The target was an ANTAR domain-containing protein from Sporichthya.

Target sequence: MIEVEQETPETAEDPHLTQLQAEVEGLRLAMRNRGVIEQAKGMLMLRLDLDEDAAFDHLRVQSNRSNRKLIDVAAEVVRTRAGEVTPG

Starting minibinder sequence: SDEPLTVDELNALTPYELLRVMKRVARKIRRFLRRVIRELRREEKKGSPAAKKEAARLRRIIRATRRLLREILRLIKEFKRVFLGIDDDD

Here is the predicted structure of the unmutated complex.
Amino acid sequence: MIEVEQETPETAEDPHLTQLQAEVEGLRLAMRNRGVIEQAKGMLMLRLDLDEDAAFDHLRVQSNRSNRKLIDVAAEVVRTRAGEVTPG
Amino acid sequence: SDEPLTVDELNALTPYELLRVMKRVARKIRRFLRRVIRELRREEKKGSPAAKKEAARLRRIIRATRRLLREILRLIKEFKRVFLGIDDDD
């Protein structure tokens, strides 16, 4: 199997640092996504009269049914204005 | 130890669960930093040309690790403020 590459000089010097850098990068991306996800939850809570947990579950179900990433489903909910609730 | 989560898995966490993961990563970074600083001290005692090269490498790693620690702490602070309504910037 071909492994994924793309190492910086600091990364090449210590694999443990490489792993920690990747973990923080994942968190940075998740934080960017969190704003959109929370916004989508709030919209679903109002549109569908759901509590927070149910709204989050709604997003996860939509993601699973459409075989799309949770963040992409959430972004579509945010783009979809009042009057249109499209699970896809 | 604690396995890294994918971005998709992180996205599915509740805000407090995500904060807990962020804090855990910060602790990992602190532990790593302490280990590398200790290793640097050992190399500096040797004085050989090889030890000097290793010490220089370790100093670069320490600088990068300190930058990473500052970054995660900044992310935690911003996350608390924006998503949890907590302002502990003191």

All structures and binding outcomes described here were computational predictions, and none was measured experimentally.

## Variant 1

With Glu78 to Ala, the binder was expected to bind as tightly as the starting design, which remained the baseline. In the binder's third helix, Glu78 had rested against target Met31, which alanine hardly reached. Binder Leu75 also left Met31, suggesting that this methionine did not need to be fully covered.

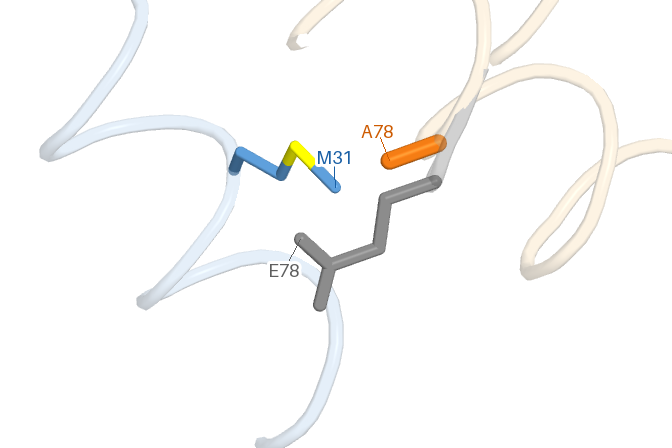
Glu78 to Ala beside target Met31, with the old side chain gray, the new one orange and target residues blue. Throughout, dashed lines are the polar contacts of just the one model drawn; the text follows the consensus of the predictions, so the two can differ.

## Variant 2

The predicted binding verdict for Met22 to Leu, in the binder's second helix, was steady. Methionine had spanned target Leu27 and Met31, whereas the shorter, branched leucine reached only Leu27. Another Met31 contact thus appeared dispensable, and the edit was not kept.

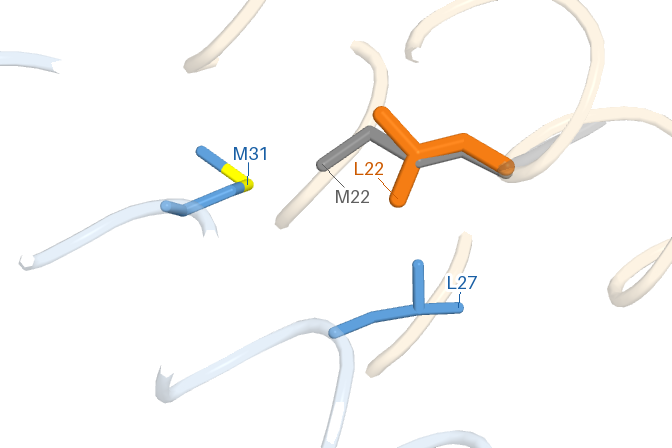
Met22 to Leu with target Leu27 and Met31.

## Variant 3

Leu10 to Val, Val25 to Tyr, Phe32 to Tyr and Arg67 to Met on the binder sent predicted binding far below the baseline. In the first helix, Val10 kept target Ala30 and a backbone hydrogen bond to Arg34 but lost Gly26 and Leu27, while binder Val7 left target Gly26 and Leu29. Binder Tyr32 hydrogen-bonded to target Asp14 but gave up Leu17. Positions 25 and 67 showed no change in partners. Looser first-helix packing was a plausible cause, though no edit was isolated. All were discarded.

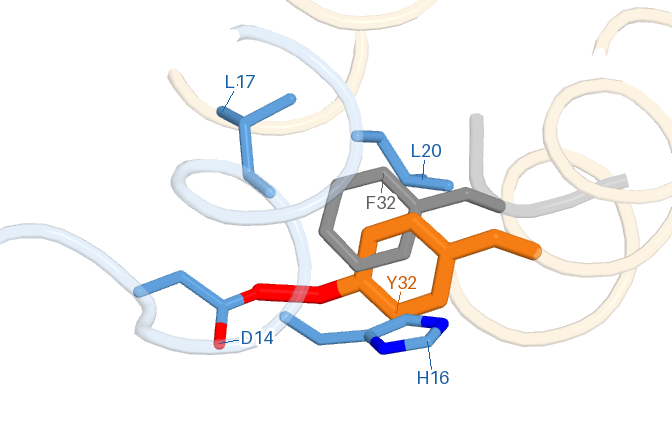
Phe32 to Tyr with target Asp14, His16, Leu17 and Leu20.

## Variant 4

With Lys28 to Arg in its second helix, the binder was expected to bind just as tightly. Both long, positive side chains lay against target Leu20 and formed a salt bridge with Glu23, so either appeared to suit the site. Lysine was retained.

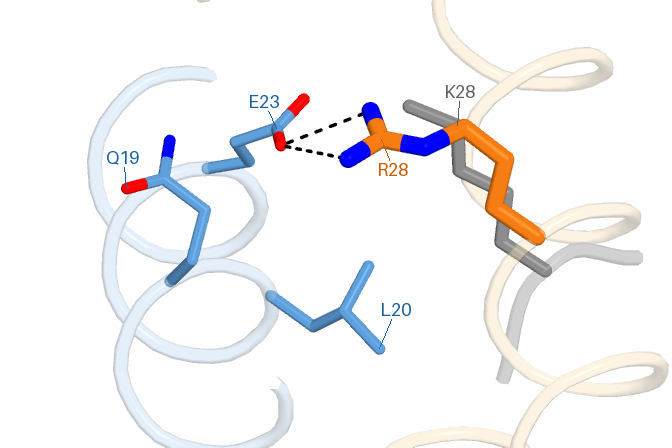
Lys28 to Arg with target Gln19, Leu20 and Glu23.

## Variant 5

For Asn11 to Asp in the binder, the predicted verdict was improved binding. This first-helix residue kept its packing against target Asn33 and Ile37 and its backbone hydrogen bond to Arg34, and added a hydrogen bond to Asn33. Aspartate has nearly the shape of asparagine, and its charged carboxylate is a stronger acceptor, which probably explained the gain. The variant became the baseline.

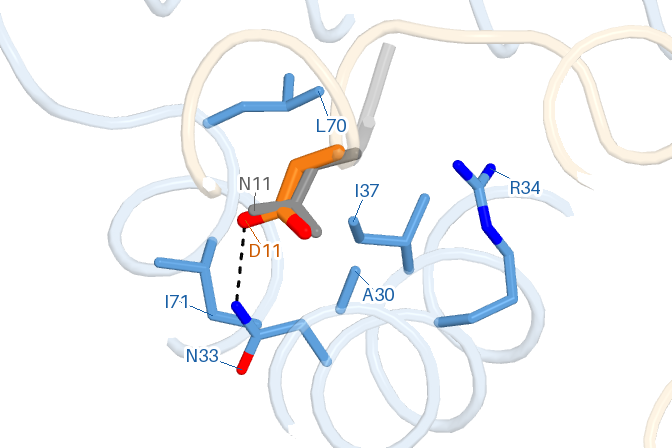
Asn11 to Asp with target Ala30, Asn33, Arg34, Ile37, Leu70 and Ile71.

## Variant 6

Ile72 to Val on the binder left predicted binding level with the baseline. The third-helix isoleucine had only grazed target Val24 and Leu27. Valine settled against Val24 while binder Glu71 withdrew from it, apparently an even exchange. The edit was not adopted.

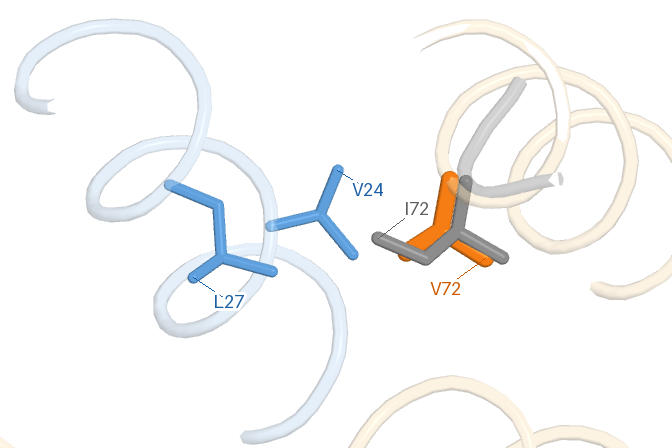
Ile72 to Val with target Val24 and Leu27.

## Variant 7

With Arg57 to Glu, the binder was expected to bind about as tightly as the baseline. From the third helix, arginine had leaned on target Glu13 and hydrogen-bonded to its backbone. Glutamate made only glancing contact, so those interactions seemed to contribute little. Arg57 stayed.

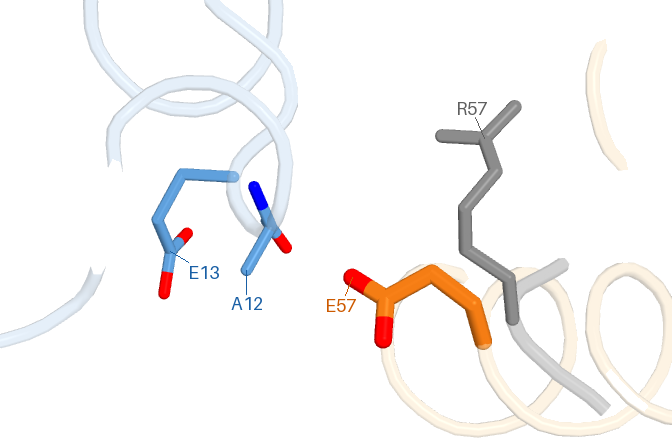
Arg57 to Glu with target Ala12 and Glu13.

## Variant 8

The predicted verdict for Asp11 to Leu, Arg35 to Gly, Glu71 to Asp and Glu78 to Ile in the binder was much weaker binding. Leu11 lay against target Ala30, Asn33 and Arg34, but the hydrogen bonds to Asn33 and Arg34 disappeared, as did the backbone bond from binder Ala12 to target Arg60. The shorter Asp71 lost the salt bridge to target Arg28. Ile78 still met target Met31, and Gly35 made no lasting contact. Disruption of the polar network around position 11 was a likely contributor, although glycine could also have destabilized the second helix. The edits were dropped.

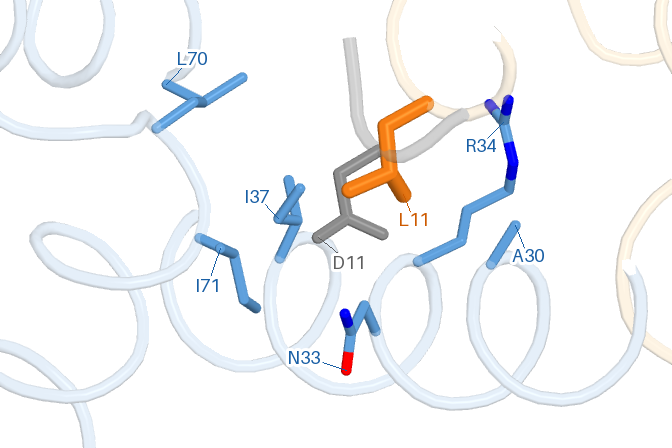
Asp11 to Leu with target Ala30, Asn33, Arg34, Ile37, Leu70 and Ile71.

## Variant 9

Leu18 to Val, Phe32 to Leu, Ile61 to Leu and Glu71 to Arg on the binder left predicted binding flat. Leu32 preserved packing on target His16, Leu17 and Leu20, suggesting that an aromatic ring was not essential. Leu61 shifted from target Glu13 toward Leu17, and Val18 stayed peripheral. Arg71 approached the like-charged target Arg28 but found a salt bridge with Glu25. Gains and losses may have cancelled, and the baseline stood.

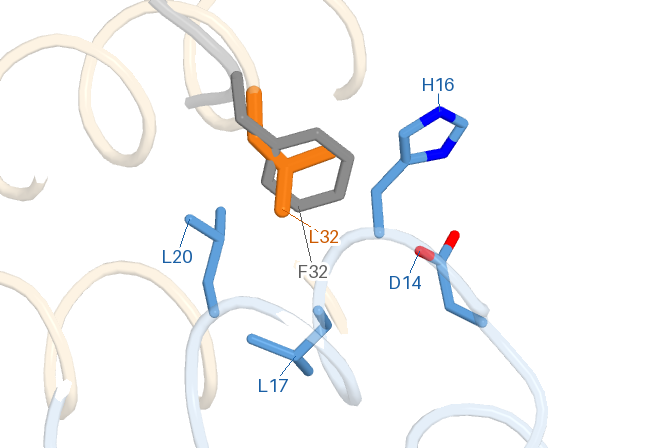
Phe32 to Leu with target Asp14, His16, Leu17 and Leu20.

## Variant 10

With Met22 to Asn, Arg57 to Ala, Arg67 to Lys and Leu68 to Val, the binder was expected to bind just as tightly. Asn22 still met target Leu27, but Ala57 lost target Glu13, and Lys67 lacked the salt bridge to target Glu10 that arginine made in the baseline. Val68 kept target Val24 while losing Leu20 and Gln21. The contacts did not explain why these losses cost so little. No edit was kept.

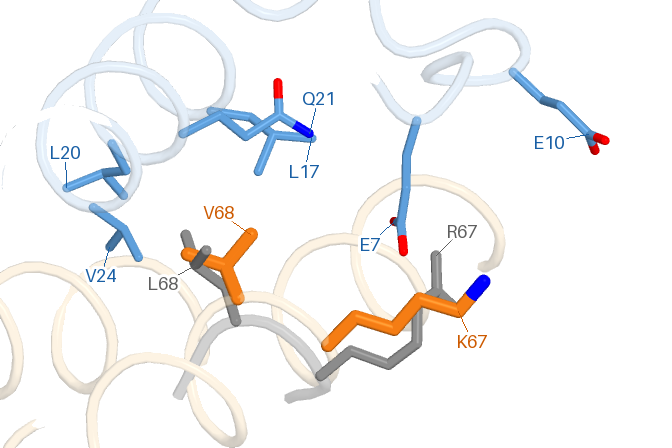
Leu68 to Val and Arg67 to Lys with target Glu7, Glu10, Leu17, Leu20, Gln21 and Val24.

## Variant 11

The verdict for Arg35 to Glu in the binder was no change in predicted binding. Arginine had only brushed target His16, and glutamate had no stable partner. The position probably lay too far toward the rim for its charge to matter, and the baseline was retained.

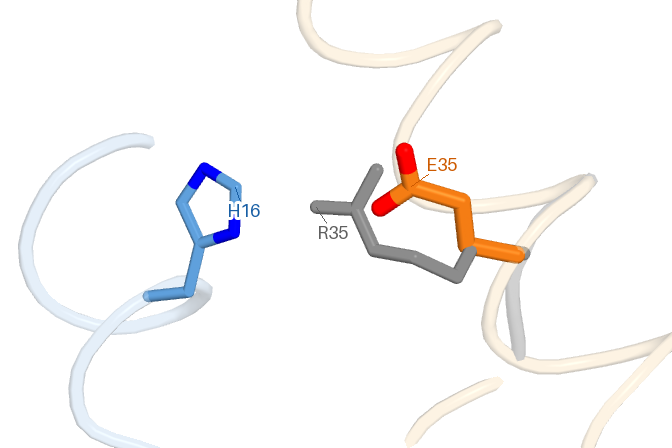
Arg35 to Glu with target His16.

## Variant 12

Asp11 to Arg, Arg35 to Ser, Arg57 to Lys and Glu71 to Asn on the binder lowered predicted binding sharply. Arg11 touched only target Asn33, without a hydrogen bond. The backbone bonds from binder positions 10 and 11 to target Arg34, and from Ala12 to target Arg60, all vanished. Ser35 and Asn71 had no lasting contacts, and Lys57 skimmed target Glu13. A bulky positive residue near target Arg34 may have displaced the first helix, though it was not tested alone. The variant was discarded.

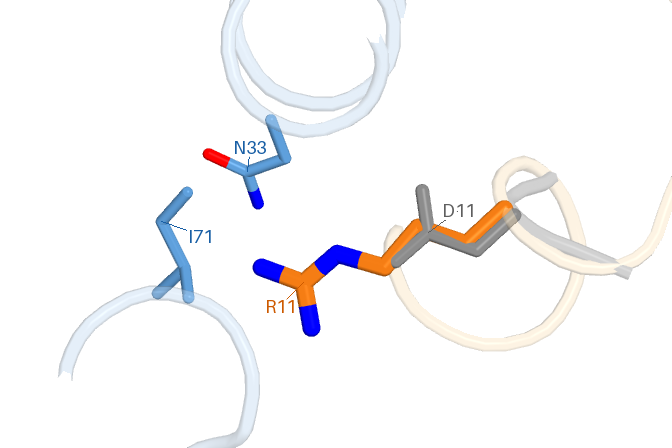
Asp11 to Arg with target Asn33 and Ile71, the old binder overlaid on the new pose.

## Variant 13

With Leu18 to Ile, Arg35 to Pro, Arg57 to Lys and Glu78 to Asn, the binder was expected to match the baseline in binding. Ile18 gained packing on target Met31 and Arg34, whereas Asn78 left Met31. Pro35 had no partner, despite being a potential helix breaker, and Lys57 again skimmed target Glu13. Its tolerance here made Lys57 an unlikely cause of the preceding decline. None was carried forward.

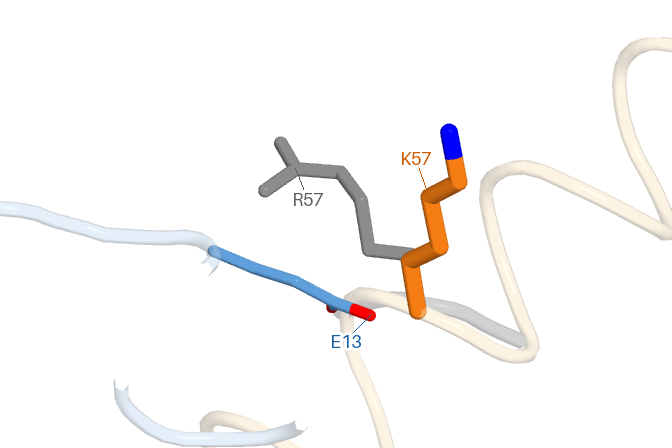
Arg57 to Lys with target Glu13.

## Variant 14

Predicted binding was judged steady for Glu71 to Gln in the binder. The neutral amide gave up the salt bridge to target Arg28 and most contact with Val24. That bridge therefore seemed dispensable, and its loss alone was unlikely to explain variants 8 and 12. Glu71 was retained.

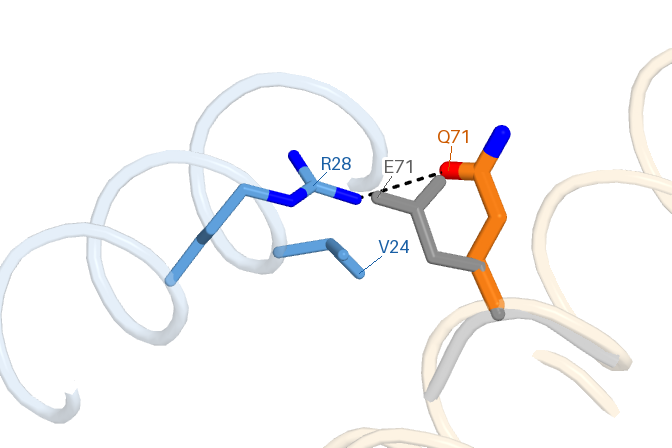
Glu71 to Gln with target Val24 and Arg28.

## Variant 15

Glu71 to Arg on the binder, now made alone, left predicted binding flat against the baseline. Arginine kept the packing on target Val24 but replaced attraction to Arg28 with a close approach of like charges. Flexible side chains and surrounding solvent may have softened the repulsion. The edit was not kept.

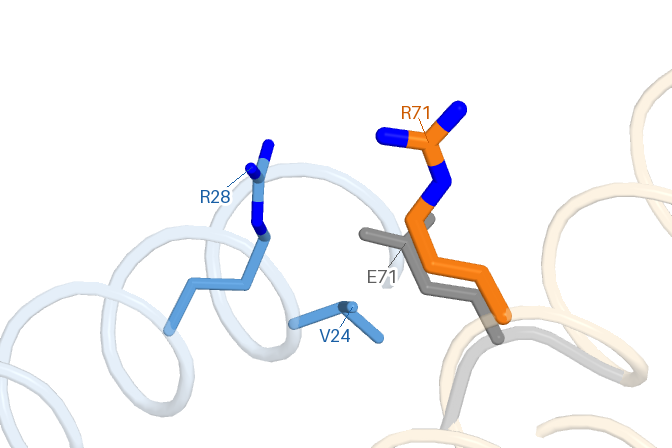
Glu71 to Arg with target Val24 and Arg28.

## Variant 16

With Pro15 to Glu, the binder was expected to bind just as tightly. At the start of the second helix, proline had made little contact with target Glu38. Glutamate formed a salt bridge with target Lys41 but also approached Glu38 and Glu52, so attraction and repulsion may have balanced. Pro15 stayed.

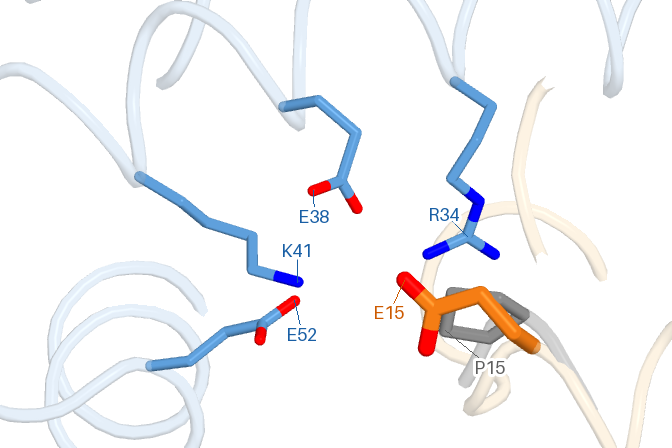
Pro15 to Glu with target Arg34, Glu38, Lys41 and Glu52.

## Variant 17

For Ala12 to Met, Leu18 to Gln, Phe32 to His and Ala64 to Gly in the binder, the predicted verdict was improved binding. Met12 kept the backbone bond to target Arg60 and extended its hydrophobic side chain onto Arg60 and Leu70. Gln18 turned a glancing contact into a hydrogen bond with target Arg34. His32 hydrogen-bonded to target Asp14 and kept His16 and Leu20, while losing Leu17. Gly64 remained marginal to the interface. The added packing and hydrogen bonds could each have helped, and all four edits entered the baseline.

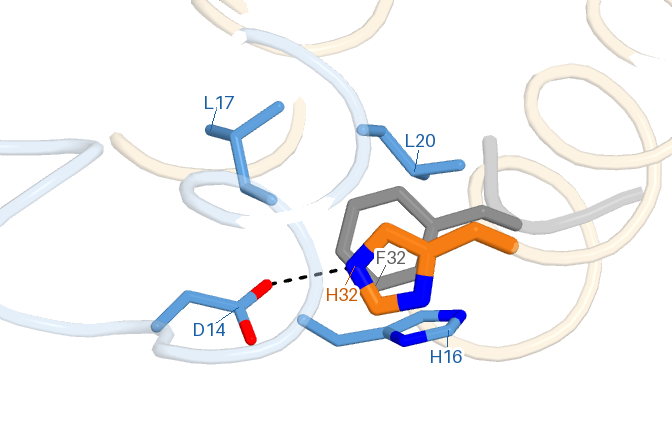
Phe32 to His with target Asp14, His16, Leu17 and Leu20.

## Variant 18

Arg57 to Val on the binder kept predicted binding level with the baseline. Valine lost the contacts with target Glu13 and only grazed target Ala12. As with glutamate earlier, the result suggested that little depended on this position. The edit was not adopted.

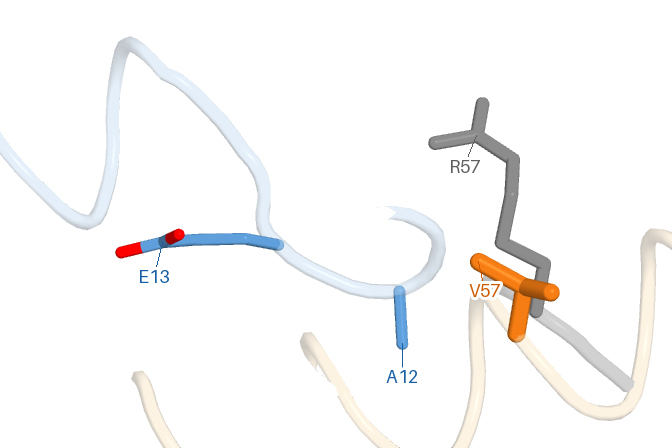
Arg57 to Val with target Ala12 and Glu13.

## Variant 19

With Leu10 to Gln, Gln18 to Leu, His32 to Phe and Gly64 to Ala, the binder was expected to bind less tightly. The polar Gln10 lost target Leu27 but kept Ala30 and the backbone bond to Arg34. The other edits restored starting residues, removing the hydrogen bonds from position 18 to target Arg34 and from position 32 to target Asp14, while Ala64 hardly touched the target. The cost of Gln10 could not be separated from that of the reversions, and the baseline stood.

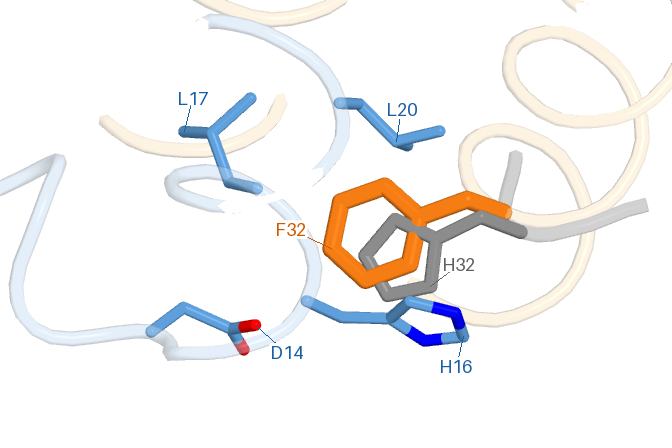
His32 to Phe with target Asp14, His16, Leu17 and Leu20.

## Final design and target preferences

The best design was variant 17, carrying Asn11 to Asp, Ala12 to Met, Leu18 to Gln, Phe32 to His and Ala64 to Gly. It was predicted to bind far better than the starting design, with a confidently modelled interface.

Final sequence: SDEPLTVDELDMLTPYEQLRVMKRVARKIRRHLRRVIRELRREEKKGSPAAKKEAARLRRIIRGTRRLLREILRLIKEFKRVFLGIDDDD

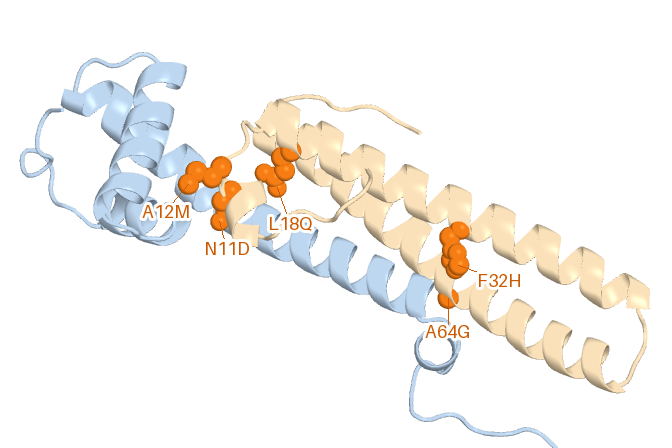
The final complex, with the target pale blue, the binder pale orange and side chains differing from the start shown as orange spheres.

The predictions favored a first helix held against target Asn33, Arg34 and Arg60, largely through backbone hydrogen bonds from binder positions 10 to 13. The clearest preference was a short, acidic Asp11 bonding to target Asn33. Support was less direct for hydrophobic Met12 against target Leu70, polar Gln18 at target Arg34 and His32 at target Asp14, because these arrived together.

The rest of the modelled interface covered the target's hydrophobic Leu20, Val24, Leu27 and Met31, using binder residues such as Leu10, Val25, Ile29, Leu68, Phe79 and Phe83. Lysine or arginine at binder position 28 paired with target Glu23. Single charge changes at binder positions 15, 35, 57, 71 and 78 made little predicted difference.

The predictions argued against replacing Asp11 with leucine or arginine, and against shortening Leu10 or making it polar, although each was tried only alongside other edits. Every variant with weaker predicted binding had altered one of these two positions.